Reshaping a minibinder against a BART domain-containing protein

A tyrosine sat among helical, largely hydrophobic residues on the target, a BART domain-containing protein from an unclassified Amoebophrya, with acidic side chains close by. A 77-residue minibinder was modelled against this surface. All structures and effects on binding described here were computed predictions, not measurements.

Target sequence: MSAVEAPAGEEKAKPKIKTMGPLETDRFLPMVNTYLENDFADALANFAEQYCREFRKLTNEQIATMNFETHKHRYHDLWHVYVRSIEKSLADFCHSRRIKEEELEMTIKQYEDLESDGEEAENGGKGAIDRECKRLLRGFIATTEYQSFMEFMVSYVGEIDESDGSGNEEEVC

Starting binder sequence: MSKEEKESFTRRRFRAASKAYAFLFKIRGLEKAGDYKKALELYKEFEEANKGTSWYKRNKKMFEKLKEKIEAKLAAQ

Computed backbone of the complex, before any changes:
């Protein structure tokens, strides 16, 4: 017996009034997973194809230590472009699925508020699913942080070098 | 390889790396959310799926630092 019961005591068949609210968890969770595996990965690839060559200026030592003081202003500019690209990718995905921006914003806020109170998400089956959604959303939001962006971009530098056969900072051939 | 084949090959490599990195983002997100046990479970899956690739091998130090960071946080819990 759990300490707190879910409010499933409302056994009315279903609410008849549709108010604008956050996405239902059973809709949101598959949506996020689908987005991350497909549209988000495509957005990452597209951004990297366009911009990752600018990160070839980093030396092997700078990459190994994750020290990016050189060109810091440019990388922050690209980071903002990255964030807007991801936001656009998500907006396009939601539009194709007929998810309104307001619904998504309310969903994000719901899980941000839950994160602040942390412990409430452990109630019952609904609570366990809410915790999983909170974790996925927090993880997705973390992908927009500057450190995550830099790790992402430096991981692509080697792919360019291997694919072109010119993998060093010197282009002496 | 033709110019078109080189571009197709490069695009496929970018997309493969992007899918792997999108999975790595899930791991980092779980770490930032404090769910270190699940983050390490996913890291094991990520490692098994990717450790044979040149992309993983080239970036191995970075991935291992992430793993060690999460392990340390779990142990401090």
């Amino acid at each position: 017996m759990s300490a707190v019961e879910a409010p499933a005591g409302e056994e009315k068949a279903k609410p008849k009034i549709k108010t604008m609210g956050p996405l239902e968890t059973d809709r949101f969770l598959p949506m996020v997973n689908t987005y991350l595996e497909n549209d988000f990965a495509d957005a990452l690839a597209n951004f990297a194809e366009q911009y990752c060559r600018e990160f070839r200026k980093l030396t092997n030592e700078q990459i190994a230590t994750m020290n990016f003081e050189t060109h810091k202003h440019r990388y922050h500019d690209l980071w903002h472009v990255y964030v807007r690209s991801i936001e656009k990718s998500l907006a396009d995905f939601c539009h194709s699925r007929r998810i309104k921006e307001e619904e998504l914003e309310m969903t994000i806020k719901q899980y941000e508020d839950l994160e602040s109170d942390g412990e409430e998400a452990e109630n019952g089956g609904k609570g366990a699913i809410d915790r999983e959604c909170k974790r996925l959303l927090r993880g997705f939001i973390a992908t927009t942080e500057y450190q995550s962006f830099m790790e992402f971009m430096v991981s692509y530098v080697g792919e360019i070098d291997e694919s072109d056969g010119s993998g060093n900072e010197e282009e002496v051939c | 390889m033709s110019k078109e084949e080189k571009e197709s090959f490069t695009r496929r490599r970018f997309r493969a790396a992007s899918k792997a990195y999108a999975f790595l983002f899930k791991i980092r997100g779980l770490e930032k959310a404090g769910d270190y046990k699940k983050a390490l479970e996913l890291y094991k899956e990520f490692e098994e799926a990717n450790k044979g690739t040149s992309w993983y091998k080239r970036n191995k130090k970075m991935f291992e630092k992430l793993k060690e960071k999460i392990e340390a946080k779990l142990a401090a819990q």

The binder's first helix lay across the site, with F14, A17 and S18 against that tyrosine, Y156, and F25 against target F40, L44 and F152. Its third helix ran alongside, near target S155 and E159. Each candidate was made from the current lead and compared with it, and mutations always refer to the binder.

When R13L+K32G was applied to the starting design, predicted binding went down. R13 had formed salt bridges with target E159 and E162, and K32 with target E145. Neither replacement carried a charge, which may explain why the candidate could not be placed reliably. The starting design remained the current lead.

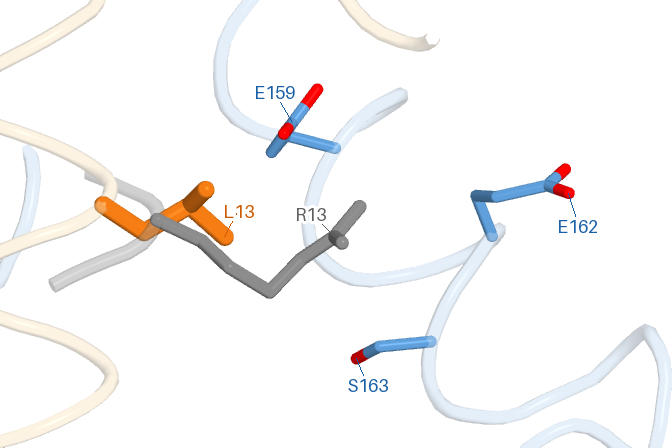
R13L beside target E159, E162 and S163, with the old side chain gray, the new one orange and target residues blue. Only one of the repeated predictions is pictured each time, with dashes for its possible hydrogen bonds; the text counts only contacts that most of the models share.

With T10H+R13H+A17K+Y21K, modelled binding weakened sharply. No dependable complex emerged, and the candidate was dropped. Binder A17 and Y21 had rested on target Y156 and F152, respectively, so the lysines probably brought charge onto an aromatic surface, while histidine was a poor substitute for the charge of R13.

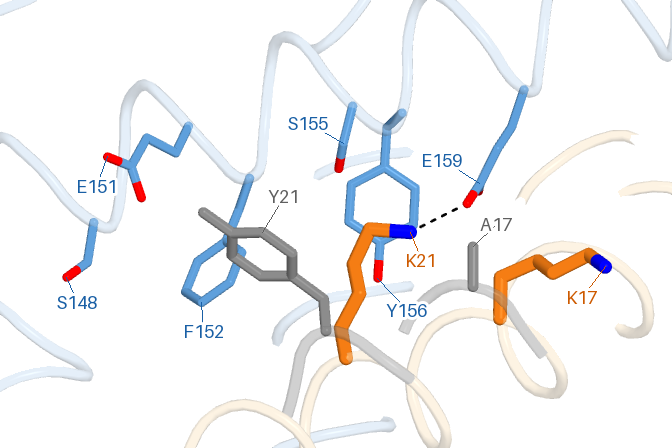
Y21K and A17K near target F152, S155 and Y156.

For R13K+R15N+L30K+R58N, the predicted verdict was much worse binding. The binder's position became uncertain, and the lead stood. Lysine kept the charge at position 13, but the asparagines could not reproduce the salt bridges from R15 to target D42 and from R58 to target E159 and E162. L30K also put a positive charge beside target R135.

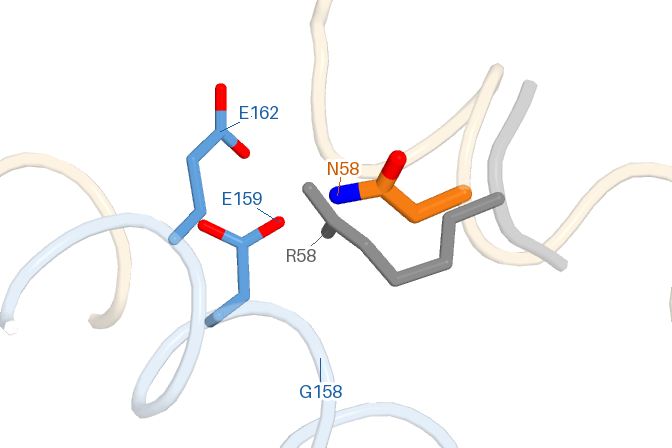
R58N, laid onto the earlier design's pose, near target G158, E159 and E162.

With F9E+R28L in place, the binder was expected to bind better. Position 9 went from no stable contact to grazing target S163, while position 28 traded a salt bridge with target E151 for a faint touch on G139. Binder W55 gained hydrogen bonds to target S155 and E159. The mutated residues' own contacts explained little, but this became the current lead.

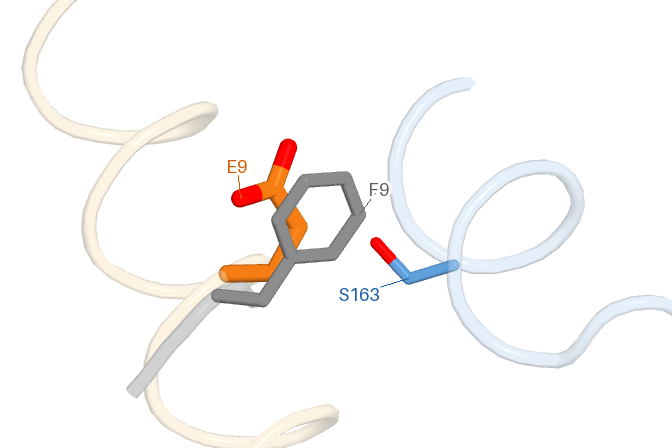
F9E beside target S163.

Applying Y21F+K38G+K65R raised predicted binding again. Without its hydroxyl, residue 21 lost a hydrogen bond to target S155 but packed more broadly, against L44, F152, S155 and Y156. Binder R65 reached target E61 with a salt bridge, and position 38 stayed out of contact. Either new interaction could have helped, and all three mutations were carried forward.

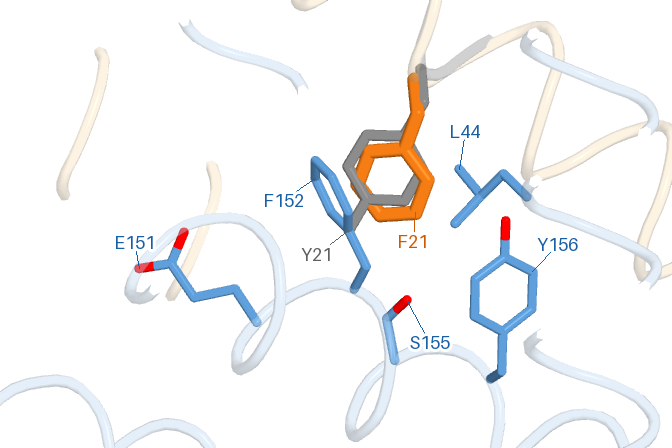
Y21F among target L44, F152, S155 and Y156.

With D35G+N59Y, computed binding fell steeply. Glycine removed the salt bridge from the binder's loop to target R135, and tyrosine may have been too bulky where N59 had lain against target S155. The model found no convincing arrangement, so the lead was unchanged.

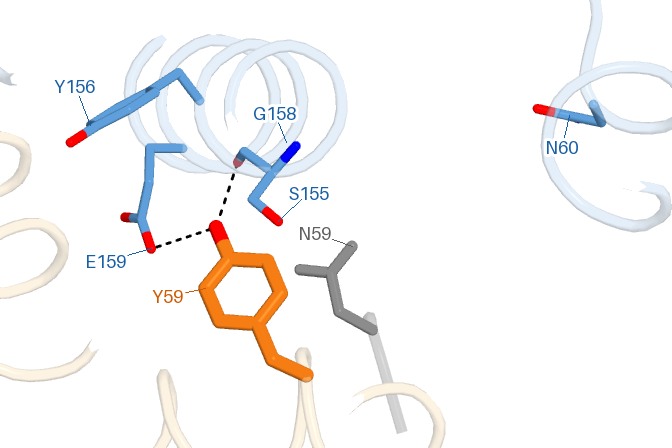
N59Y near target S155, Y156 and G158.

The prediction for F21S+Y43F was improved binding. Serine gave up much of the ring's packing but still touched target F152 and made a hydrogen bond to Y156. Binder L24 and W55 now reached target F152 as well, suggesting that a smaller residue let its neighbours settle closer. Position 43 remained outside the interface, and both mutations entered the lead.

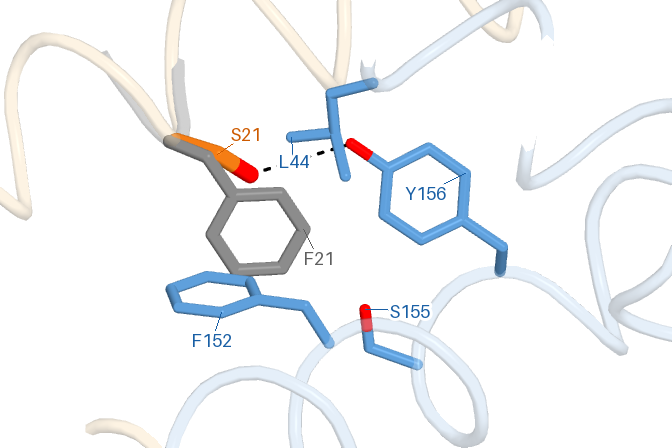
F21S near target L44, F152 and Y156.

Carrying K19H+G29Q, the binder was expected to bind far less well. It lacked a trustworthy placement and was set aside. Binder K19 had only brushed target E37, N38 and A41, and G29 had skimmed target R135, R138 and G139. Light contact need not mean spare room, and glutamine may not have fitted where glycine faced a helix.

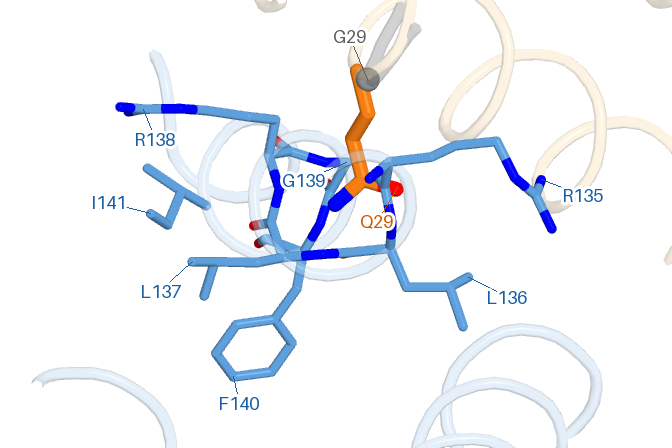
G29Q, laid onto the earlier design's pose, beside target R135, R138 and G139.

When S21F+S54K+M62L was introduced, predicted binding dropped substantially. Binder F21 recovered its broad packing, K54 swapped a hydrogen bond with target E159 for a salt bridge with E162, and L62 stayed on target E151. However, binder L24 left target F152, and R13 lost its salt bridge to target E159. The ring's own contacts may have come at its neighbours' expense, and the lead was retained.

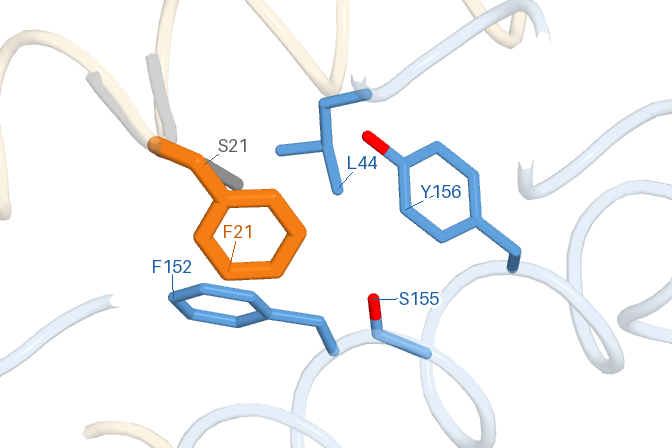
S21F among target L44, F152, S155 and Y156.

With K26E+K32R, modelled binding weakened greatly. Binder K26 had made a hydrogen bond to target N33 and a salt bridge to E37, whereas glutamate held no lasting contact. Binder R32 preserved the bridge to target E145 but no longer packed on A142. The charge reversal beside an acidic residue seemed the likelier cause, and neither mutation was kept.

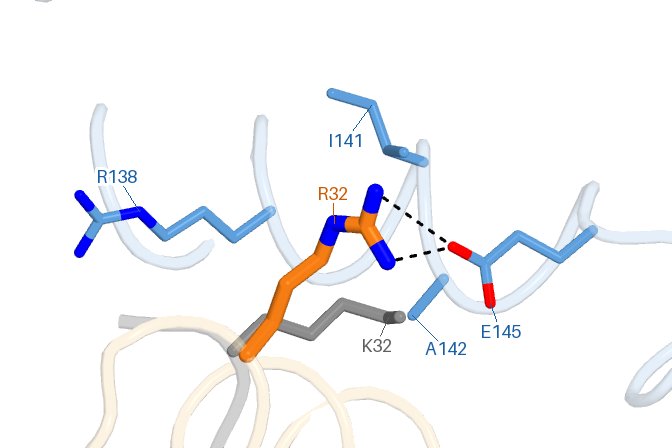
K32R near target R138, A142 and E145.

For L30A+N50Y+S54K+M62L, the computed verdict was better binding. Binder A30 still touched target R135, Y50 stayed clear of the interface, K54 paired with target E162, and L62 rested on target E151. Binder F25 gained packing on target L36, L136 and G139, although S21 lost its hydrogen bond. This became the current lead. Because S54K+M62L had also accompanied S21F, suspicion for that earlier decline fell on the phenylalanine, though no candidate isolated it.

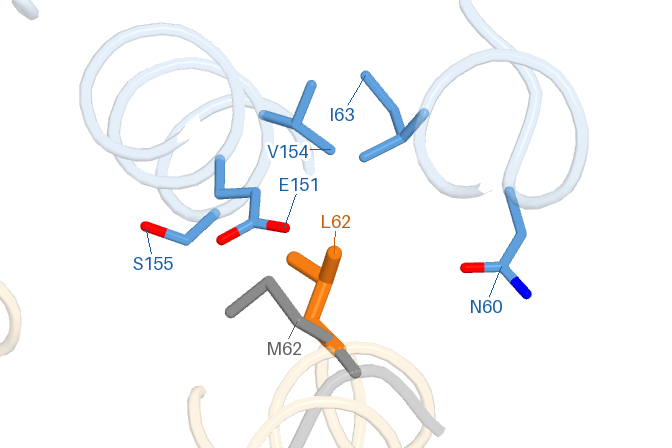
M62L near target N60, E151 and V154.

With F14E+A30R+R58Y in place, the binder was predicted to bind much more weakly. No credible complex formed, and the lead stayed. Binder F14 had packed against target A48, E49, C52, Y156 and E159, so glutamate replaced a well-seated ring with a charge between like charges. A30R set arginine against target R135, and R58Y removed a salt bridge to target E162. Each was a plausible liability.

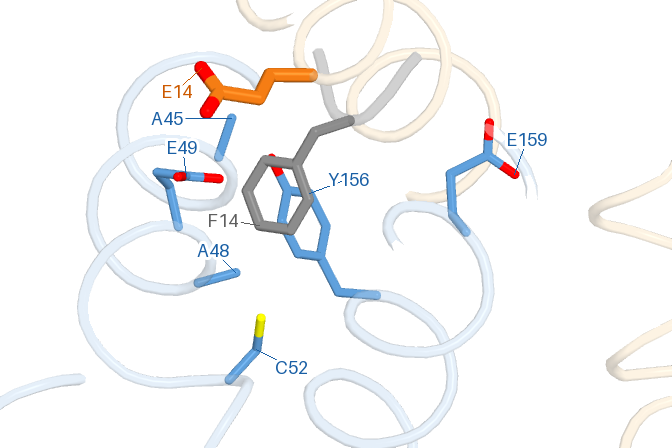
F14E among target A48, E49, C52, Y156 and E159.

Introducing K19E+A22E sent predicted binding far down. Binder A22 had rested on target L36, and K19 had grazed target A41. Both glutamates would have lain near target E37, so repulsion and crowding may explain why the binder found no reliable position. The candidate was discarded.

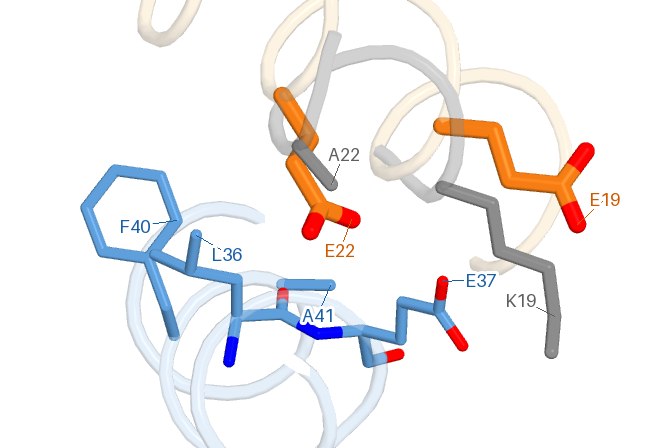
A22E and K19E, laid onto the earlier design's pose, near target L36, E37, F40 and A41.

With K19V+F25L+K26L, computed binding declined heavily. Binder L25 kept target F40, G139 and T143 and reached F152, but lost L36, L136 and F140, suggesting that leucine underfilled the ring's space. Binder L26 lost the hydrogen bond to target N33, while V19 remained peripheral. The lead was unchanged.

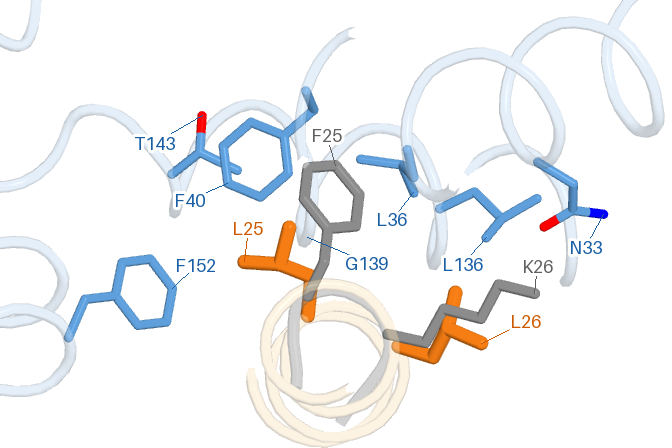
F25L and K26L near target N33, L36, F40, L136 and G139.

The prediction for G29E+N59T+K61S+K69Y was far poorer binding. The candidate could not be positioned with confidence and was not pursued. As with glutamine earlier, a side chain at position 29 may have crowded the target helix around G139. Threonine may also have disrupted the hydrogen bond from N59 to the backbone of target S155. Binder K61 had touched target N60, and K69 had brushed target Q147.

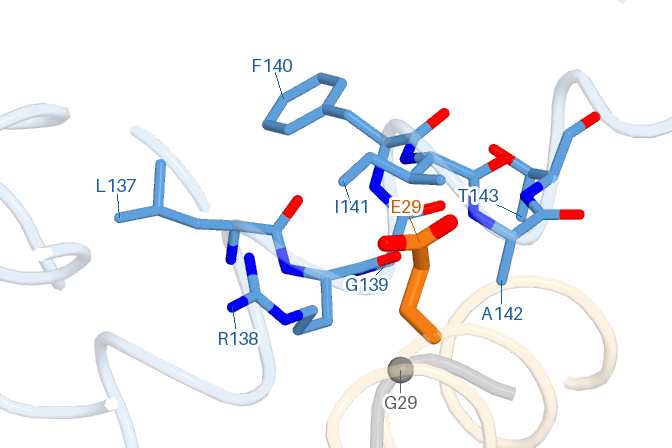
G29E, laid onto the earlier design's pose, beside target R138, G139 and A142.

With F23I+L28F, the binder was expected to bind better. Leucine at position 28 had merely skirted target T143, S148 and F152, whereas phenylalanine packed against them, presumably filling the gap. Position 23 made no stable contact in either form. Binder R11 and R65 gained contacts with target E49 and T65, respectively, while K54 lost its salt bridge. Both mutations were kept.

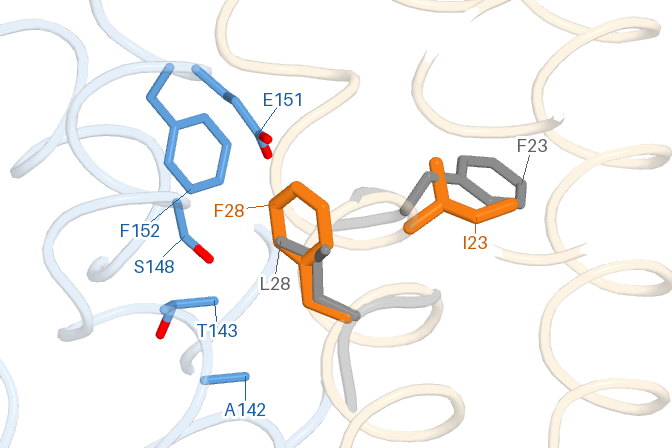
L28F and F23I, with target T143, S148 and F152.

This last candidate was the best overall, with a confidently modelled interface and far better predicted binding than the starting design.

Final binder sequence: MSKEEKESETRRRFRAASKASAILFKIFGAEKAGDYKGALELFKEFEEAYKGTKWYKRNKKLFERLKEKIEAKLAAQ

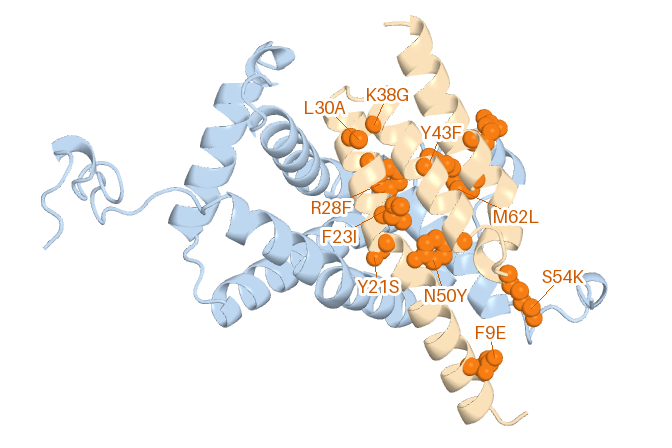
The final complex, with the target pale blue, the binder pale orange and side chains that differ from the start as orange spheres.

The predictions favored aromatic anchors along the binder's first helix: F14 between target A48, C52 and Y156, F25 among target L36, F40, L136 and F140, and F28 against target T143, S148 and F152. Between and beside these they favored small residues, namely A17, S21, A22, G29 and A30. Around that core, binder R13 and R58 paired with target E159, R15 with target D42 and E49, K32 with target E145, and D35 with target R135. Binder K26 and N59 supplied hydrogen bonds to target N33 and S155.

The predictions disfavored acids at binder positions 14, 22 and 26, positive charge at 30, bulk at 29, a smaller anchor at 25, and replacement of the arginines facing the target's acidic edge. Since every candidate combined mutations, these preferences remained inferences about individual positions.